Design review of a nanobody against an AsnC/Lrp ligand binding domain

The target was an AsnC/Lrp transcription regulator ligand binding domain-containing protein from unclassified Acidobacteriota.

Target sequence: MVEAYIFVHIRPGWAKKIVRELAELEEVATVHGCWGRPDIIAFVKVADMKKLRELVLQRFHRVEGIESTDTHIVVEL

Starting nanobody, numbered sequentially along the chain: QVQLVESGGGLVQAGGSLRLSCAASGFTVSERNMYWYRQAPGKEREWVAAIYSDGDSTEYADSVKGRFTISRDNAKNTVYLQMNSLKPEDTAVYYCYVYVIEKYWGQGTQVTVSA

Predicted complex (target, then binder):
């Protein structure tokens, strides 16, 4: 199990639509719009690093209005 | 009330094919993005394929690309997963999944691929 926070930067005015679309993804445990930077933060759970890459590159970036993402993989300290 | 019922699983030798069906009720499949997931013994559930409501575009996990095809029949309100060139590592319970107001799963159908 790999957990990550994905910081999402979006086209202005698209936050509600994007949050709804990301919320429907099974791998997304929580997703919220934010005041400030980033515009949206999603917490995701995937089986492994290959699946994390698939989620970000194939499924997040397919969502219209997403301009960029930054992935922060959870580490156990 | 949203319901998803998978069928078509079974035992098949490597190199073989199976077609899974997901009969849906409580919503119209053409109006929603529809997904297949699978869970192998002792592993986490993983995404396999998607078919989108925006004109039936499709996407696939890298591990199944070129071998699996997702489709739907809107008249039957049913989604399919055609699985070709099956490998032992495709052995899993296969689930269809949809988000309407919340996340909904079917009961799953077992696929077993023998060497």
């Amino acid at each position: 199990m790999v957990e990550a926070y994905i910081f999402v930067h979006i086209r202005p005015g698209w936050a509600k639509k994007i949050v709804r679309e990301l919320a429907e993804l099974e791998e997304v445990a929580t997703v919220h719009g934010c005041w400030g930077r980033p515009d949206i933060i999603a917490f995701v759970k995937v089986a492994d690093m290959k699946k994390l890459r698939e989620l970000v590159l194939q499924r997040f970036h397919r969502v219209e209005g997403i301009e960029s993402t930054d992935t922060h993989i959870v580490v156990e300290l | 009330q949203v319901q998803l019922v998978e069928s078509g699983g079974g035992l098949v030798q490597a190199g073989g094919s199976l077609r899974l069906s997901c009969a849906a009720s409580g919503f119209t499949v053409s109006e929603r993005n529809m997904y297949w997931y699978r869970q192998a013994p002792g592993k986490e559930r993983e995404w396999v394929a998607a078919i989108y409501s925006d004109g039936d575009s499709t996407e696939y996990a890298d591990s199944v690309k070129g071998r699996f095809t997702i489709s739907r029949d809107n008249a039957k309100n049913t989604v399919y997963l055609q699985m070709n060139s099956l490998k032992p590592e495709d052995t899993a319970v296969y689930y269809c999944y949809v988000y309407v107001i919340e996340k909904y799963w079917g009961q799953g159908t077992q696929v077993t691929v023998s060497a």

All structures and binding outcomes here were computed, and none was measured.

The first mutant combined S57->N in the nanobody's CDR2 with Y97->A and Y99->F in CDR3. S57 had hydrogen-bonded to target R62, Y97 had bonded to the backbone of target E24 and lain against E26, and Y99 had rested on E24. Against the target, this form was predicted to perform far worse than the starting design. It could not be docked reliably, and no single change could be blamed.

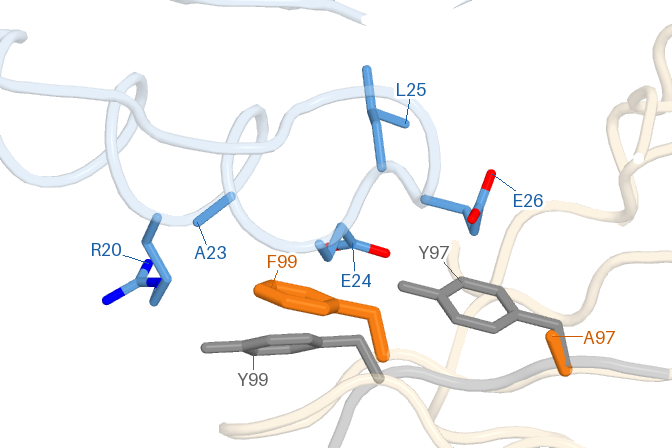
Y99->F and Y97->A overlaid on the earlier pose near target E24, L25 and E26, with old side chains gray, new ones orange and target residues blue. Here and below, any dashes link polar atoms that lie close in one sampled model; only those that persist from model to model count as bonds in the text.

Y52->F removed the hydroxyl from a CDR2 tyrosine that lay against target R62. Following this change, the nanobody was expected to bind less tightly. Its placement was uncertain, so the contacts offered no explanation.

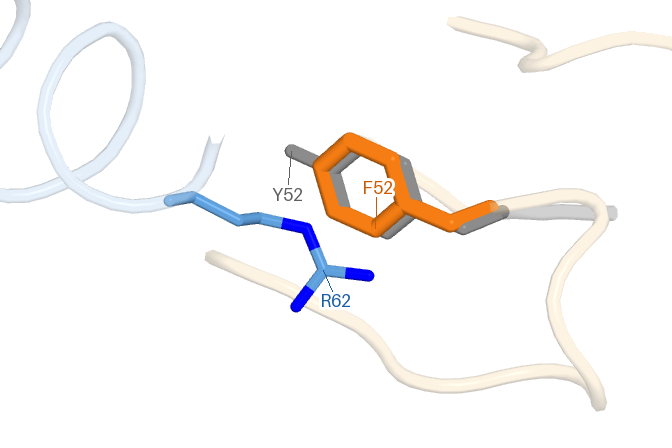
Y52->F beside target R62.

Y35->F made the same substitution in CDR1, where the ring sat against target L25. In this mutant, the predicted interaction was strengthened, and it became the working design. F35 kept the L25 contact, and a wholly nonpolar ring probably suited the leucine better. Elsewhere, binder E59 gained a salt bridge to target R62, while binder W47 lost a backbone hydrogen bond to target K51.

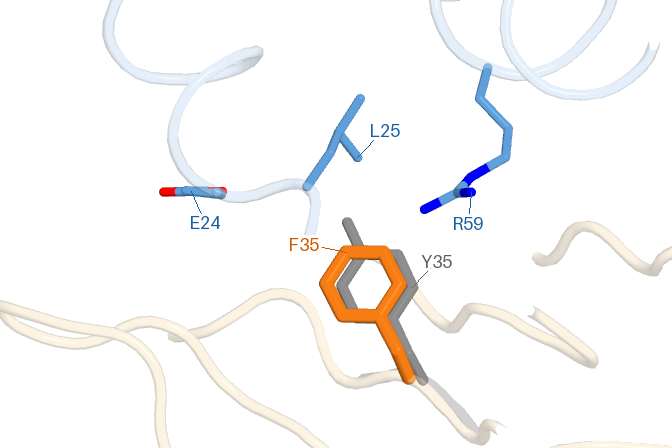
Y35->F with target E24, L25 and R59.

N33->Q in CDR1 came with D54->T and S57->N in CDR2. N33 had hydrogen-bonded to target E24, D54 had formed a salt bridge with target R62, and S57 only grazed that arginine. This form performed worse in the prediction than the working design. Q33 kept the E24 bond and reached the backbone of target E21, and binder R32 paired with E24, but neither T54 nor N57 held a steady contact. Losing the charge pair with R62 may have outweighed the gains, although no change was tested alone.

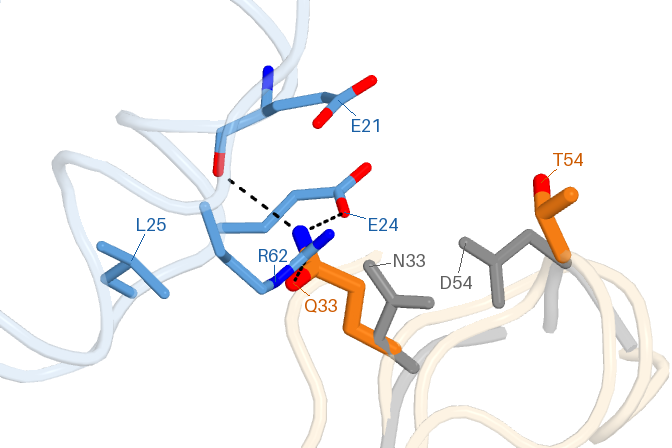
N33->Q and D54->T with target E21, E24 and R62.

Y99->T put a small, branched side chain in place of the CDR3 ring that covered target A23 and E24. The nanobody was then predicted to bind far less tightly. No dependable pose emerged, but threonine was plausibly too short to cover that stretch of helix.

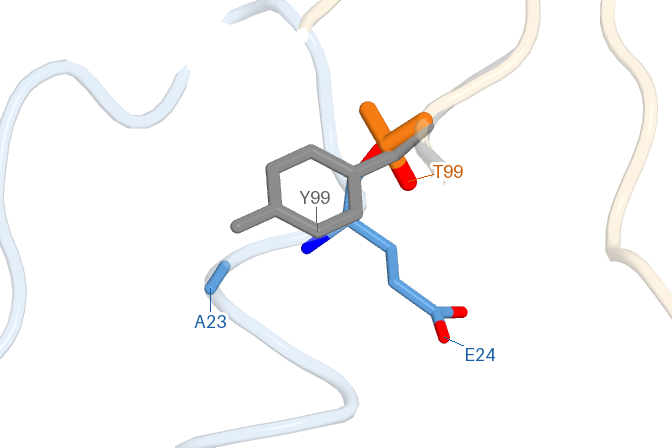
Y99->T overlaid on the earlier pose beside target A23 and E24.

Y97->A, now on its own, removed the side chain that bonded to the target's E24 backbone and leaned on E26. The computed interaction was greatly weakened, and the binding position was left unresolved. Alanine could supply neither contact, and this change might have been enough to account for the first mutant's result.

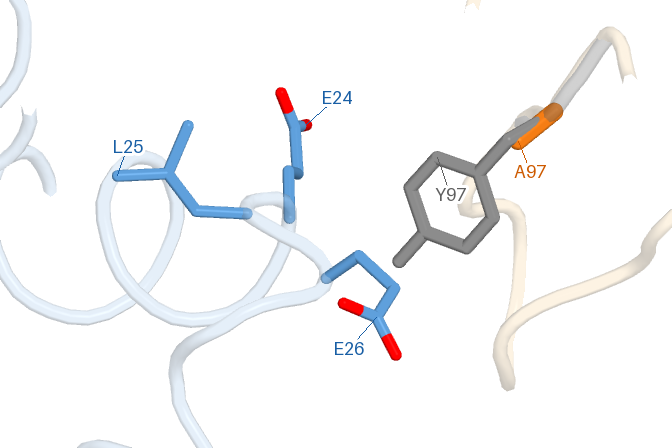
Y97->A overlaid on the earlier pose with target E24, L25 and E26.

The next mutant joined Y52->F, E59->D and Y99->D. Binder Y52 and E59, both in CDR2, had touched target R62, the glutamate through a salt bridge, while Y99 had covered target A23 and E24. Its predicted performance fell far below that of the working design. With three contacts altered and no trustworthy pose, the loss could not be apportioned.

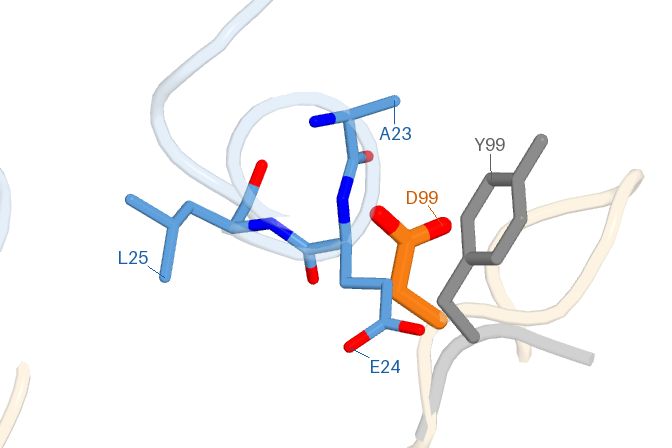
Y99->D overlaid on the earlier pose with target A23, E24 and L25.

Y52->D exchanged the ring lying against target R62 for a negative charge. Following this change, the nanobody was expected to bind less tightly. D52 made no lasting contact, and binder D54 lost its salt bridge to R62. An opposite charge on a short side chain apparently could not replace the tyrosine's support for the arginine.

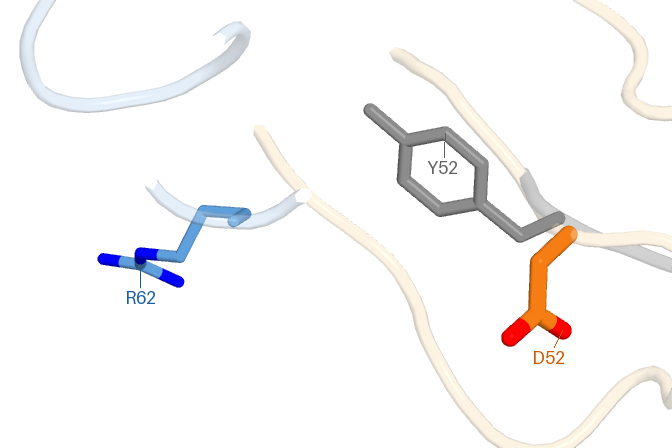
Y52->D beside target R62.

Y97->F took only the hydroxyl from the tyrosine that bonded to the target's E24 backbone and rested on E26. In this mutant, the modelled interaction was much weaker, with no convincing pose. Since neither phenylalanine nor alanine could stand in, the hydroxyl's bond to the backbone looked like an anchor of the complex.

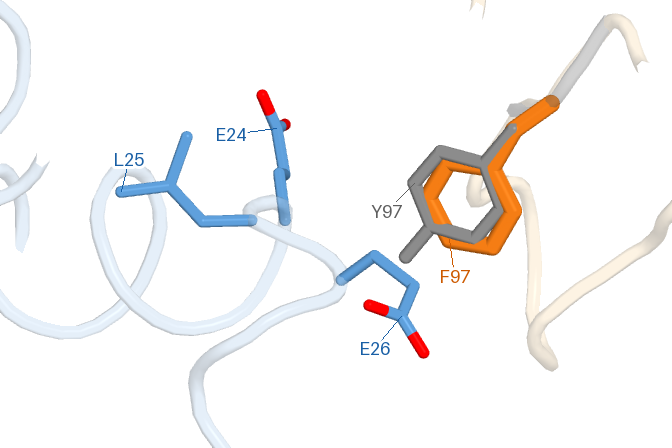
Y97->F overlaid on the earlier pose with target E24, L25 and E26.

E59->S, Y97->K and Y99->E were made together, replacing the binder's E59 salt bridge to target R62 and both tyrosines along target A23, E24 and E26. This form was predicted to perform far worse than the working design and could not be placed with confidence. A lysine near acidic residues did not rescue it, and the loss of Y97 was a likely contributor.

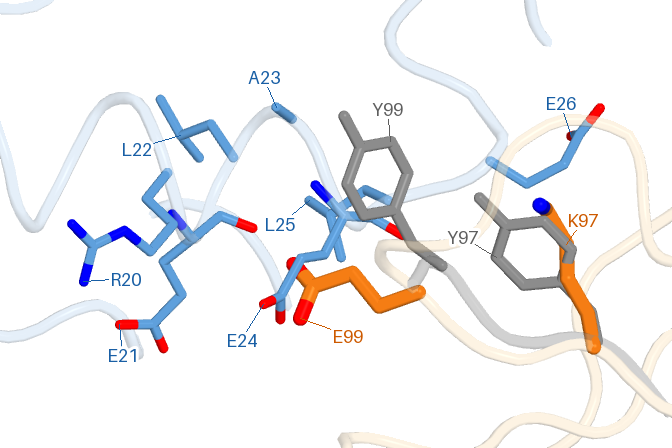
Y99->E and Y97->K overlaid on the earlier pose near target A23, E24 and E26.

Y52->F was tried again, now alongside F35, at the ring that lay on target R62. The nanobody was again expected to bind less tightly. This time F52 was seen to keep the contact, so packing did not explain the drop. With the aspartate result, this suggested that the position needed both ring and hydroxyl.

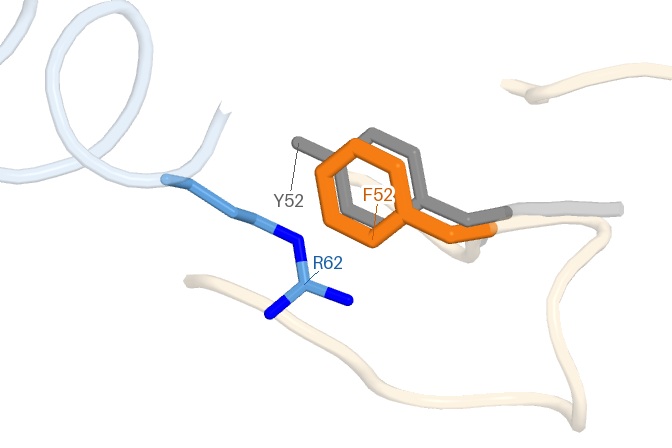
Y52->F next to target R62.

E59->F put an aromatic ring in place of the binder glutamate that touched and paired with target R62. The predicted interaction was preserved at about the same level, and the change was not kept. F59 lay against R62, binder D54 lost its salt bridge there, and framework Y37 gained a hydrogen bond to the target's E26 backbone. These gains may have offset the two lost charge pairs.

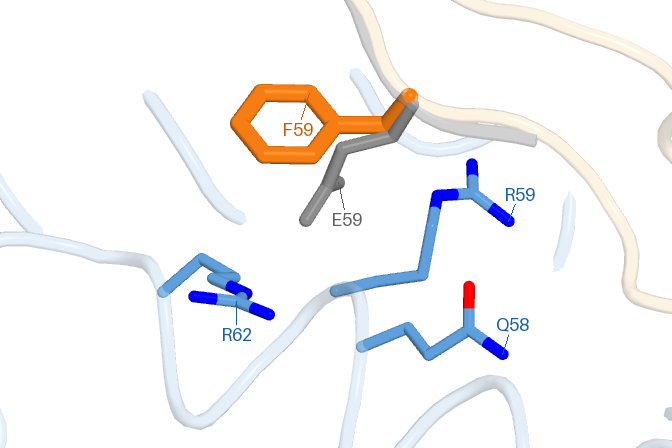
Binder E59->F with target Q58, R59 and R62.

E59->L replaced that same partner of target R62 with a smaller nonpolar residue. This form performed better in the prediction and became the working design. L59 settled against target Q58 and R59, and framework E44 gained contact with target M1. Leucine probably fitted the aliphatic stems of those helix side chains and, unlike phenylalanine, it left the D54 salt bridge intact.

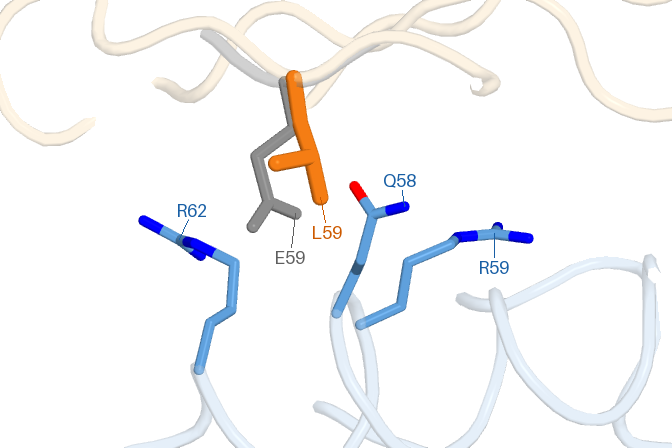
Binder E59->L with target Q58, R59 and R62.

N33->I made a nonpolar residue of the CDR1 asparagine that hydrogen-bonded to target E24. Following this change, the nanobody was predicted to bind far less tightly. Binder I33 and F35 both pressed on E24, and binder R32 formed a salt bridge with it. That pairing apparently did not make up for crowding a carboxylate with nonpolar groups while removing its hydrogen-bond donor.

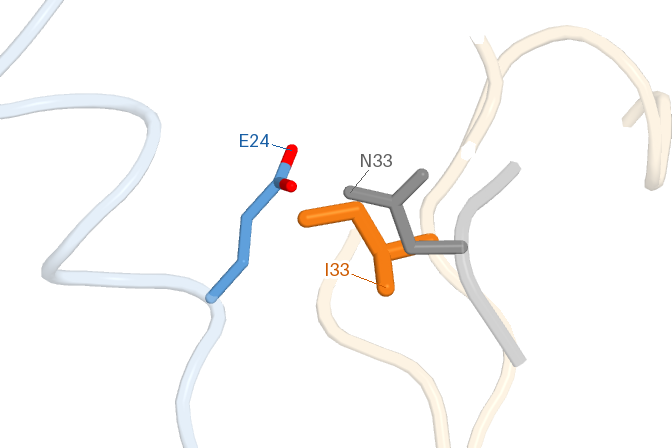
N33->I beside target E24.

V100->I, I101->G and E102->Q altered three CDR3 residues that had no steady contact with the target. The computed interaction was strengthened, and all three were carried into the working design. The new residues also stayed clear of the target, although binder Y37 gained a hydrogen bond to the target's E26 backbone. Glycine may have eased the loop's turn, or glutamine may have reduced repulsion from the acidic surface, but the contacts did not settle the cause or single out one change.

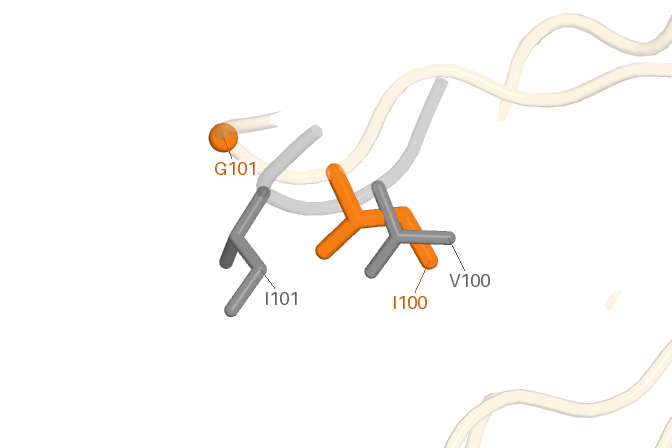
V100->I and I101->G, with no target residue near enough to be drawn.

Y99->D, this time alone, replaced the ring over target A23 and E24 with a short acid. Against the target, this form was predicted to perform worse than the working design. D99 touched only E24, and binder K103 lost its hydrogen bonds to the backbone of target E26 and V28. As with threonine, reduced coverage was a likely cause, perhaps compounded here by repulsion from E24.

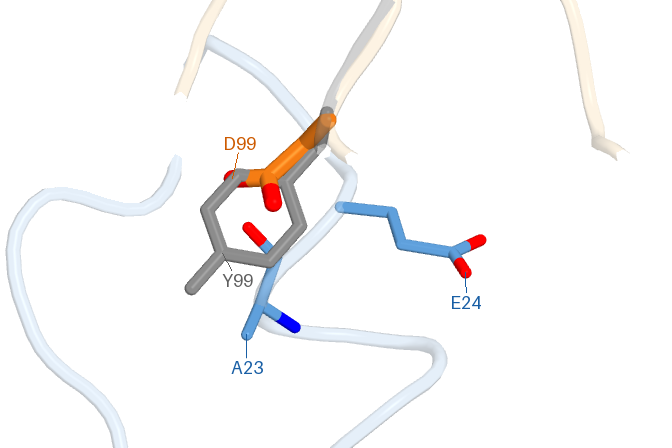
Y99->D with target A23 and E24.

F35->I swapped the CDR1 ring on target L25 for a branched aliphatic side chain. The nanobody was expected to bind far less tightly. I35 lost L25 and only brushed target E24 and R59. Being nonpolar was evidently not enough, and the position seemed to need the reach of a ring.

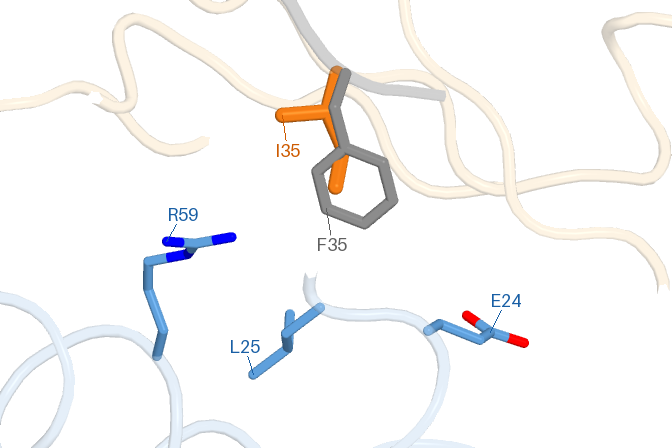
F35->I with target E24, L25 and R59.

The best design carried Y35->F, E59->L, V100->I, I101->G and E102->Q. Its interface was modelled with confidence, and it was predicted to bind far better than the starting nanobody.

Final sequence: QVQLVESGGGLVQAGGSLRLSCAASGFTVSERNMFWYRQAPGKEREWVAAIYSDGDSTLYADSVKGRFTISRDNAKNTVYLQMNSLKPEDTAVYYCYVYIGQKYWGQGTQVTVSA

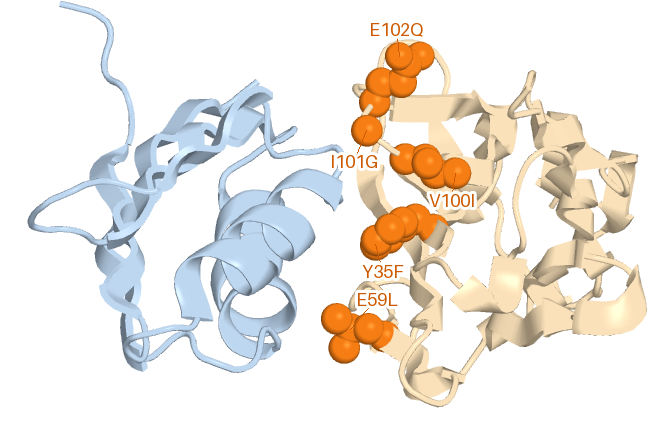
The final complex, with the target pale blue, the nanobody pale orange and side chains that differ from the start as orange spheres.

The predictions favored a binder that gripped the target from A23 to V28 with aromatic rings and hydrogen-bond donors. On the binder, that meant tyrosine at 97 for the E24 backbone, tyrosine at 99 over A23 and E24, phenylalanine at 35 on L25, and a polar donor such as N33 for the E24 side chain. Around target R62 they favored binder Y52 and, less certainly, an acid at 54, with leucine at 59 against the neighboring target Q58 and R59. Binder Y37, E44, E46, W47, D62, K103 and W105 also contacted the target but were never varied.

The predictions argued against removing the hydroxyl from binder Y52 or Y97, shrinking the rings at 35, 52, 97 or 99, and placing a nonpolar residue at 33 or an acid at 99 beside target E24. They left room for improvement at 100 to 102 in CDR3, even without direct contact.